# Nanobody design against a Knr4/Smi1-like protein

The surface this nanobody covers combines aromatic side chains, scattered acidic groups, and a strand running into a serine-rich loop, where small residues leave backbone accessible. It belongs to a Knr4/Smi1-like domain-containing protein from Curtobacterium. All structures here are computed, and each outcome rests on a predicted interface rather than a measured affinity.

Target sequence: MTVVLTVGELLAAFRPVAEQMLRPDEFHTARFWIAPIHAWDDDRDEDALAEDQDALVWDLCGEAGSSSTLGVAIYDDERQLLGALASDLQDFIAESTFAWGELRPIPPLGA

Starting nanobody: QVQLVESGGGLVQPGRSLRLSCAASGYTIRRSPSAWYRQAPGKQRELVASIGSGGLTYYADSVKGRFTISRDNGKNTVYLQMNSLKPEDTAVYYCNVNLNKYWGQGTQVTVSS

In silico complex, binder last:
């Protein structure tokens, strides 16, 4: 019952979700990466497995943010993980300078 | 014109406490990841504590249990509460906001008898 994804697979799965939550001008310059919680600039190799103590990190319109730890051992499948990450992104956007107060809906997640 | 101003440093005896503050102007911290680093003479700058967008904290092993990072969005300020100070904590402490984008000038902490 443990999600097993590489960093690259996770980013590829999440990018379409973020695209639907952001305006085109916001998404065009957006950066997303996976990093350990102790070194947020130190992006993980895309071939590495995503680990429990990693986080999704982003730079959106010049404002940086991060998810909770991935906690990949907690989730039953990829959809649950993506949903948790999308929820963290939604909260960040609503409190951002560029989209203050906007609740951007989370799109349908895959099967 | 983002400015981060650290305060609260000083000379203290071992076992005492200090609270560092990092007040931001020209930038609203909100959910920006924030951190405290320190650099002792002749050493590389090291991460001491960080706080992420959702409030998740990380601490270096050498300070875990003694230091606490926090963020007060009403005051646009990040704090480092430092308890049970040791001579090894002597360093210049730097505030960082927005994933290494904005840095303060540093505040000296000296722990000596």
């Amino acid at each position: 019952m443990t999600v097993v994804l590489t960093v690259g697979e996770l980013l590829a799965a999440f990018r379409p979700v973020a695209e639907q939550m952001l305006r085109p001008d916001e998404f065009h310059t957006a950066r997303f990466w996976i990093a350990p919680i102790h070194a947020w600039d130190d992006d993980r190799d895309e071939d590495a497995l995503a680990e429990d103590q990693d986080a999704l990190v982003w730079d959106l319109c010049g404002e940086a943010g991060s998810s909770s730890t991935l906690g990949v051992a907690i989730y039953d499948d990829e959809r649950q993980l993506l949903g948790a990450l999308a929820s963290d992104l939604q909260d960040f956007i609503a409190e951002s300078t560029f989209a203050w107060g906007e609740l951007r809906p989370i799109p349908p997640l895959g099967a | 014109q983002v400015q981060l101003v650290e305060s609260g440093g000083g000379l203290v005896q071992p076992g005492r406490s200090l609270r560092l503050s990092c007040a931001a102007s020209g930038y609203t911290i909100r959910r920006s990841p924030s951190a405290w680093y320190r650099q002792a003479p002749g050493k590389q700058r090291e991460l001491v504590a960080s706080i992420g967008s959702g409030g998740l904290t990380y601490y270096a092993d050498s300070v875990k249990g003694r230091f606490t990072i926090s963020r007060d969005n009403g005051k646009n300020t990040v704090y480092l509460q430092m308890n049970s100070l040791k001579p090894e904590d002597t360093a210049v402490y730097y505030c960082n906001v927005n994933l290494n984008k904005y840095w303060g000038q540093g505040t000296q902490v000296t722990v000596s008898s």

Numbering is sequential along each chain, without an antibody scheme. The binder's CDR1 reaches target F92, E95 and A64, CDR2 lies along I37, H38, W40 and S66, and CDR3 meets W33, W40 and D41. Replacements are always in the binder. Each design is built from and compared with the reference, the best design so far.

## 1. R30N and S53R

Binder R30 hydrogen-bonds to target T97 and rests on W100, while binder S53 hydrogen-bonds to target S66. Predicted binding is sharply reduced. No reliable pose emerges, so new contacts are unknown. Asparagine may lack the reach needed at 30, or arginine may crowd the target backbone.

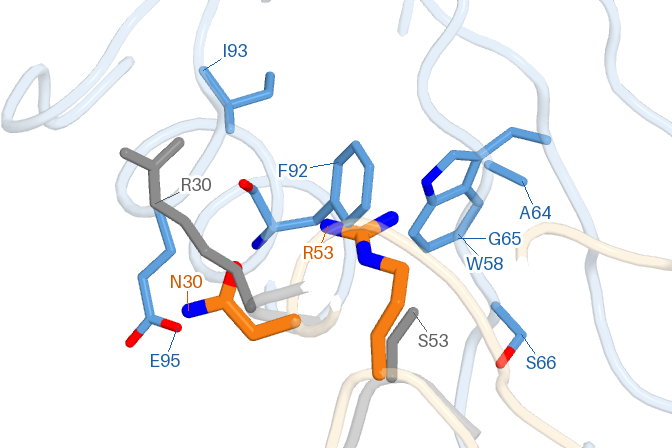
S53R and R30N (old side chains gray, new orange) are overlaid on the earlier pose near target G65, S66 and E95 (blue). Each close-up shows one of several predicted models, with close polar atoms joined by dashes; a bond that most other predictions lack is treated as absent in the text.

## 2. S53E, L56V and Y58W

In CDR2, S53 bonds to target S66, L56 touches target T69, and Y58 lies against target I37 and H38. The calculation strongly disfavors this design and cannot place it with confidence. Glutamate may suit serine's close backbone contact poorly, though either other replacement could be responsible.

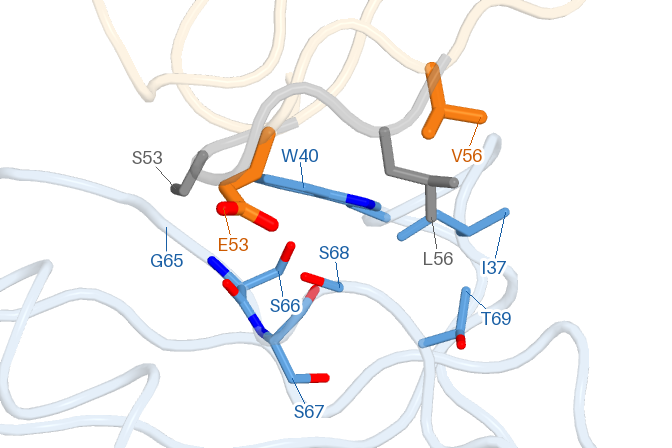
S53E and L56V are shown near target S66, S68 and T69.

## 3. R30F, S32P and L99W

Binder R30 meets target T97 and W100, S32 grazes target A64, and L99 sits among target W33, W40 and A64. Predicted binding falls steeply, with no dependable pose. Phenylalanine cannot make arginine's hydrogen bond, proline restricts the loop, and tryptophan may overfill leucine's space.

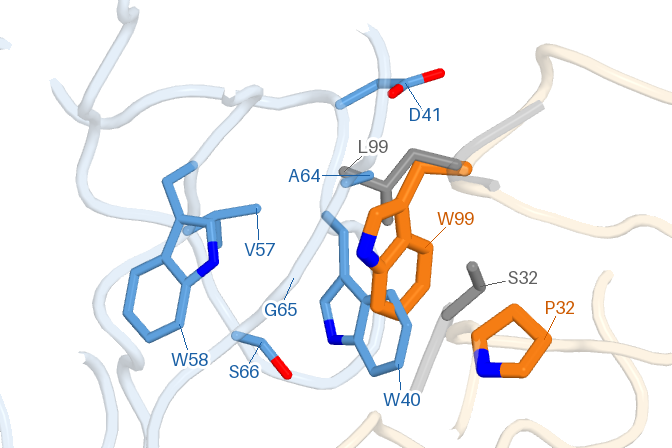
L99W and S32P are overlaid on the earlier pose near target W40, D41 and A64.

## 4. R31H and S50D

Binder R31 forms a salt bridge with target E95 and contacts D91 and F92; binder S50 rests on target W40. The pair is heavily disfavored by the calculation, and the pose is uncertain. Histidine, shorter and mostly neutral, probably loses the salt bridge, while aspartate would put a charge against an aromatic ring.

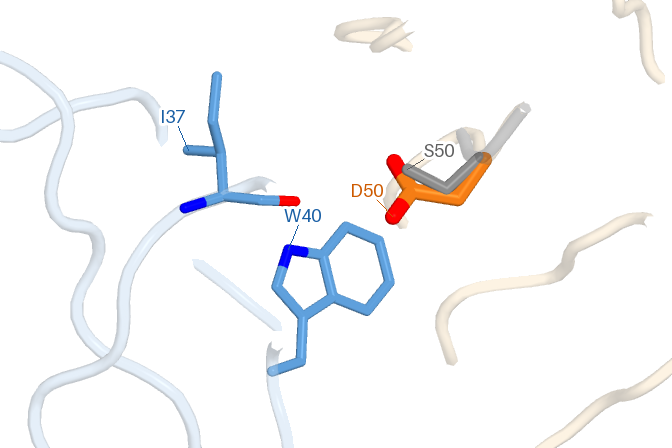
S50D is overlaid on the earlier pose beside target I37 and W40.

## 5. S34D, G52P and N98F

Binder S34 and G52 brush target W40, G52 also skims target S66, and N98 hydrogen-bonds to the backbone of target G62 and A64. Predicted binding is greatly reduced, leaving no trustworthy complex. Phenylalanine has no polar group to replace asparagine's amide, and the other replacements may disturb tight spaces.

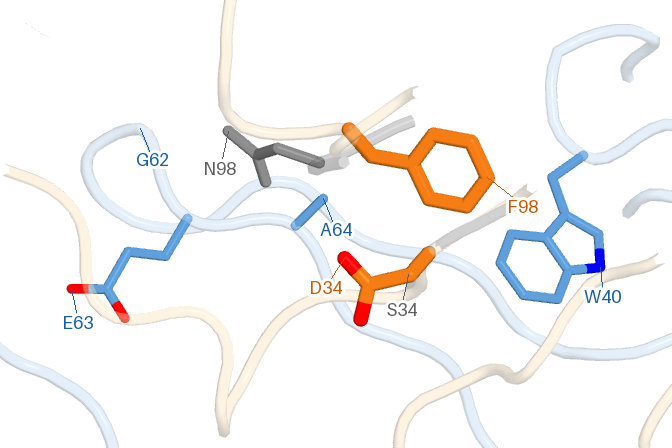
N98F and S34D are overlaid on the earlier pose near target W40, G62 and A64.

## 6. S50V, Y58L and N98Y

The original binder residues contact target W40 (S50), I37 and H38 (Y58), and the backbone of G62 and A64 (N98). Here the calculation strongly prefers the reference and finds no convincing arrangement for the new design. Tyrosine's distant hydroxyl is probably a poor substitute for a compact amide, although its effect is not isolated.

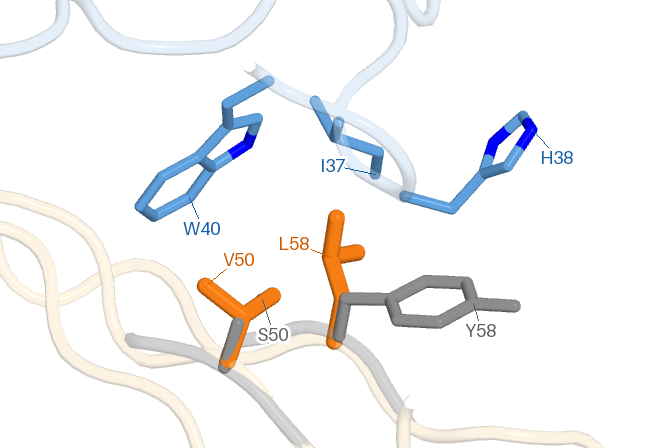
Y58L and S50V are overlaid on the earlier pose beside target I37, H38 and W40.

## 7. R31K, P33T and Y58H

Binder R31 pairs with target E95, P33 nestles against target W40, A64 and G65, and Y58 covers target I37 and H38. A large drop in predicted binding follows, without a settled pose. Lysine keeps the charge but lacks arginine's flat guanidinium group, and the other replacements give up nonpolar surface; any of these could matter.

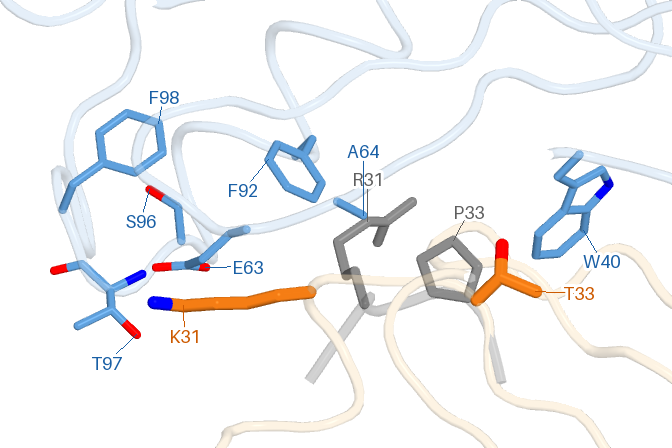
R31K and P33T are overlaid on the earlier pose near target W40, A64 and F92.

## 8. S50T, I51W and S53T

Binder S50 lies on target W40, I51 hardly reaches it, and S53 bonds to target S66. This combination is strongly disfavored, and its modelled placement is unreliable. Threonine retains the hydroxyl, but its extra methyl may not fit; the bulky tryptophan could also distort CDR2.

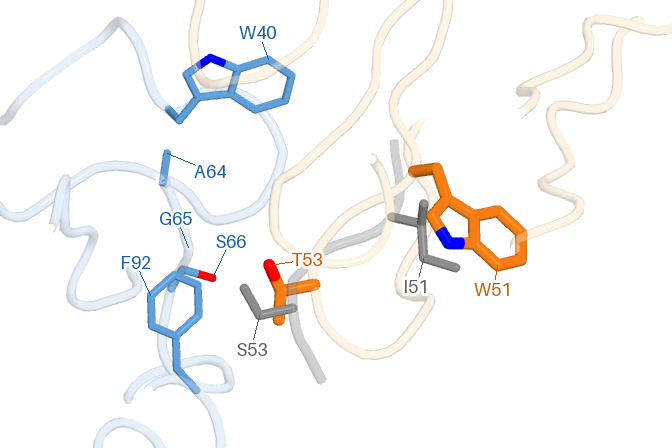
S53T and I51W are shown near target W40, G65 and S66.

## 9. R30K and S50G

Binder R30 contacts target T97 and W100, and binder S50 contacts target W40. Predicted binding is much reduced, with no credible pose to inspect. Lysine offers fewer hydrogen-bonding options than arginine, and glycine removes the side chain facing W40, so either loss is a plausible cause.

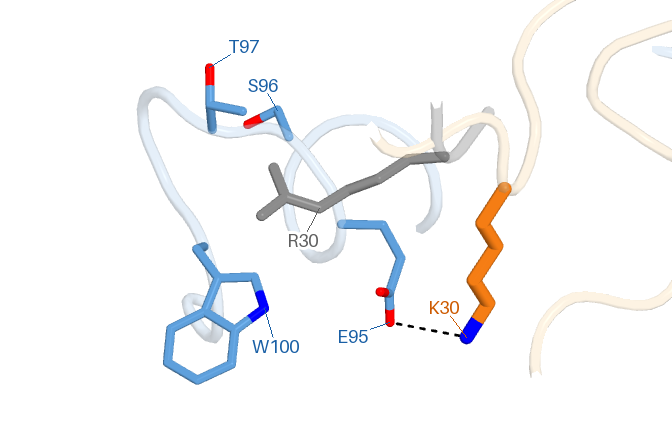
R30K is shown beside target E95, S96, T97 and W100.

## 10. P33I, G54S and N100K

Binder P33 sits against target W40, A64 and G65, G54 grazes target S66, and N100 hydrogen-bonds to target D41. Predicted binding is improved, and all three replacements enter the reference.

Binder I33 keeps proline's partners and adds target S66, while K100 forms a salt bridge with target D41. Binder S54 only brushes the serine-rich loop. Elsewhere, binder S50 trades packing for a hydrogen bond to target W40, and L99 gains contact with target D41. Fuller packing and charge pairing are likely contributors, but their shares cannot be separated.

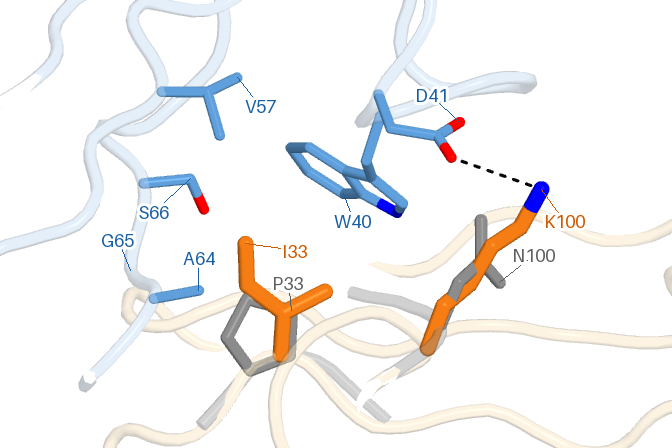
P33I and N100K are shown near target W40, D41, A64 and S66.

## 11. S54K and L99F

Binder S54 skims target S66, S67 and S68, while L99 contacts target W33, W40, D41 and A64. The calculation heavily disfavors the pair and yields no secure pose. Phenylalanine is hydrophobic like leucine, but its rigid ring may not fit, and lysine's contribution is unknown.

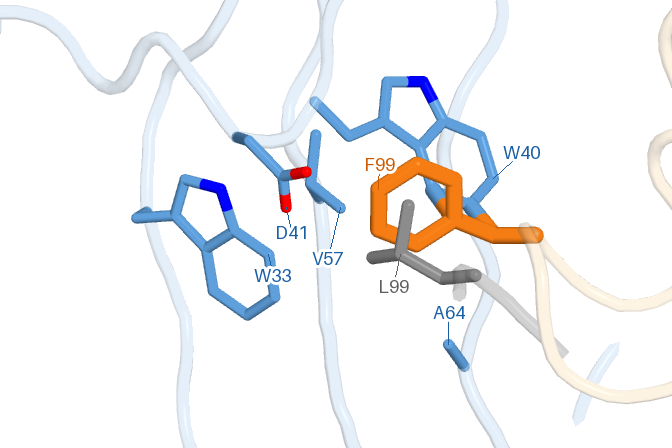
L99F is shown among target W33, W40, D41 and A64.

## 12. S54E, L99R and K100R

Binder S54 borders the target's serine-rich loop, L99 lies by target W33 and W40, and K100 pairs with target D41. Predicted binding is far weaker, and the pose is unresolved. Arginine could in principle keep the salt bridge at 100, but at 99 it brings bulk and charge to a largely nonpolar spot.

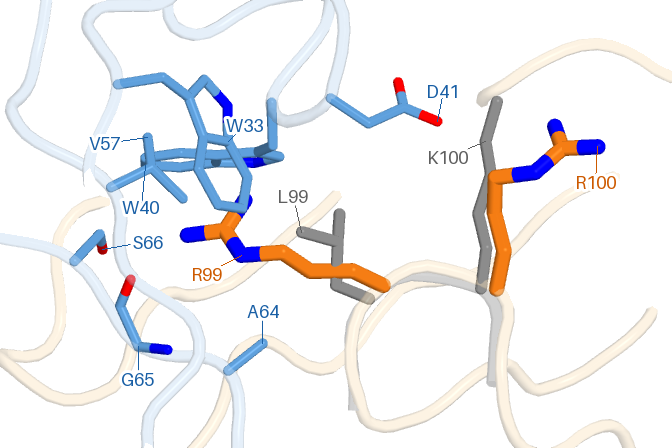
L99R and K100R are overlaid on the earlier pose near target W33, W40 and D41.

## 13. R31H, I33W and S53G

Binder R31 bridges to target E95, I33 contacts target W40 and A64 through S66, and S53 bonds to target S66. The design is strongly disfavored, with no well-defined complex. Tryptophan may be too large at 33, while the other replacements remove a dependable charge and a hydroxyl.

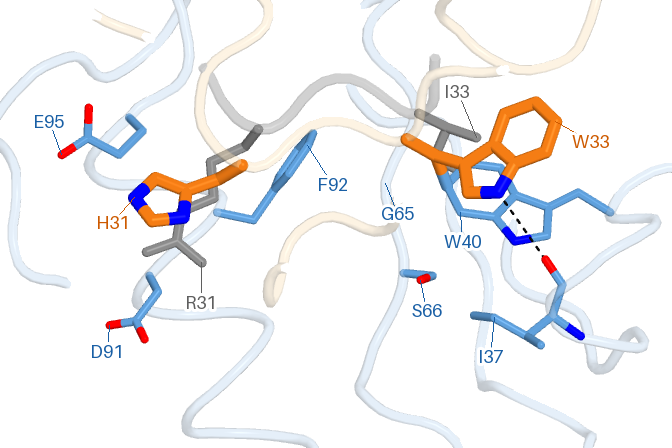
I33W and R31H are shown near target W40, S66, F92 and E95.

## 14. I33L and L56Q

Binder I33 lies against target W40, A64, G65 and S66, and L56 touches target S68 and T69. The calculation favors this design, which becomes the reference.

Binder L33 keeps the same neighbors and adds a backbone-to-backbone hydrogen bond with target A64. Binder Q56 hydrogen-bonds to target S66 and the backbone of S67. Binder S50 returns to packing on target W40, S53 loses the bond from its own backbone, and L99 leaves target D41. Leucine's different branching may let the backbones meet, and an amide plausibly suits the polar loop, but neither replacement is tested alone.

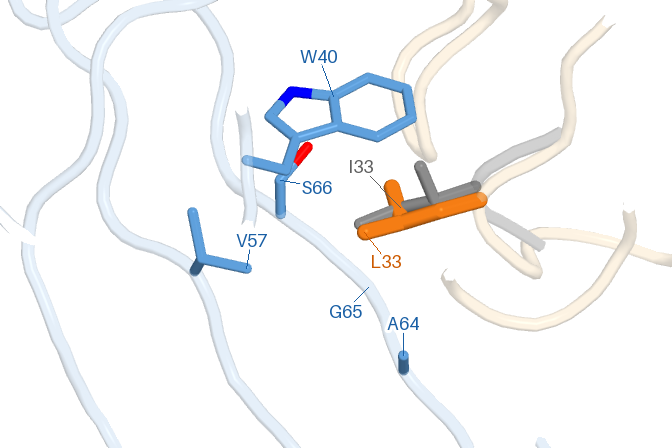
I33L is shown beside target W40, A64, G65 and S66.

## 15. T28D and S53E

Binder T28 has no consistent partner, whereas S53 hydrogen-bonds to the backbone of target S66. Predicted binding drops sharply, and no pose can be trusted. Glutamate cannot donate serine's hydrogen bond, and both replacements add negative charge against an acidic target. Every design altering S53 fares badly, though always with other changes present.

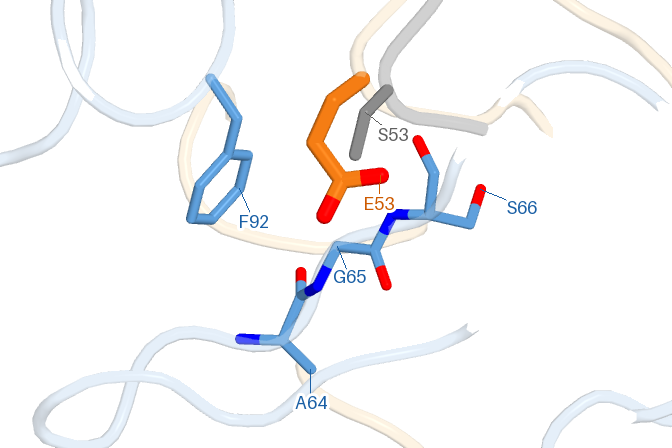
S53E is overlaid on the earlier pose near target A64, G65 and S66.

## 16. T28S and R31I

Binder T28 makes no lasting contact; R31 touches target D91, F92 and E95, with a salt bridge to E95. Predicted binding is reduced.

Binder S28 still lacks a partner, and I31 retains packing on target F92 and E95 but loses D91 and the salt bridge. Binder R30 loses its contacts with target W100 and the E95 backbone, and L33 its bond to target A64, while binder S54 gains a hydrogen bond to target S68. The pattern suggests that R31 helps hold CDR1 in place.

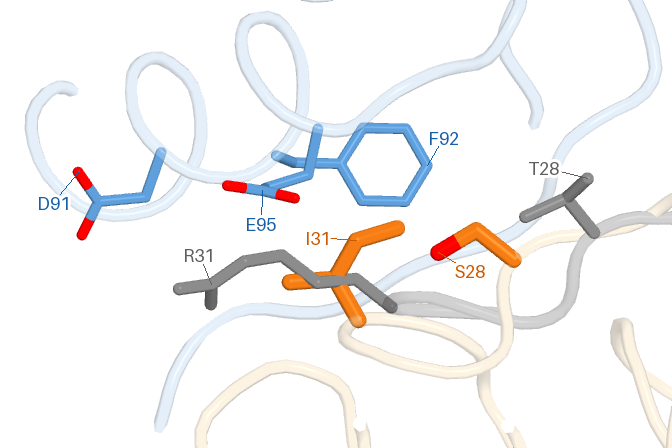
R31I and T28S are shown near target D91, F92 and E95.

## What this target wants

Design 14 is the best overall, carrying P33L, G54S, L56Q and N100K relative to the start. Its predicted binding is greatly improved, although confidence in the modelled interface is moderate.

Final nanobody: QVQLVESGGGLVQPGRSLRLSCAASGYTIRRSLSAWYRQAPGKQRELVASIGSSGQTYYADSVKGRFTISRDNGKNTVYLQMNSLKPEDTAVYYCNVNLKKYWGQGTQVTVSS

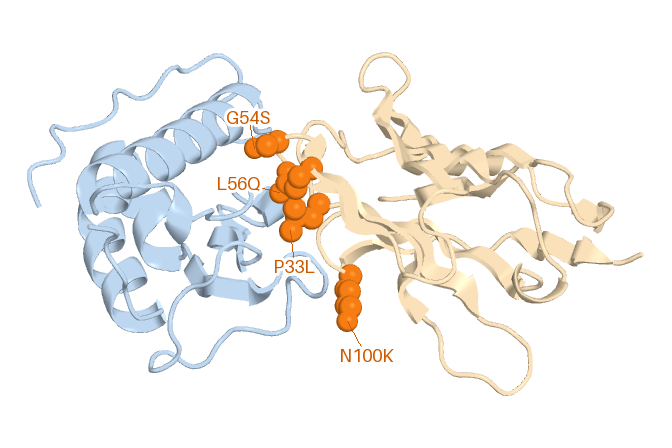
The final complex shows the target in pale blue and the binder in pale orange, with changed side chains as orange spheres.

The predictions favor medium-sized aliphatic side chains at binder positions 33 and 99, against target W40 and A64. They favor positive charge facing acidic groups: binder R31 at target E95, and binder K100 at target D41. Binder S53, Q56 and N98 supply neutral hydrogen-bonding groups for the target backbone from G62 to S67. Binder R30 on target W100, S50 on target W40, and L47 and Y58 on target H38 complete the interface.

The calculation argues against aromatic rings at binder positions 33, 98 and 99, charge at 50, 53 or 99, and replacing either CDR1 arginine. These warnings come from combined replacements, so they remain inferences. Overall, the predictions favor closely fitted nonpolar side chains surrounded by backbone hydrogen bonds and salt bridges.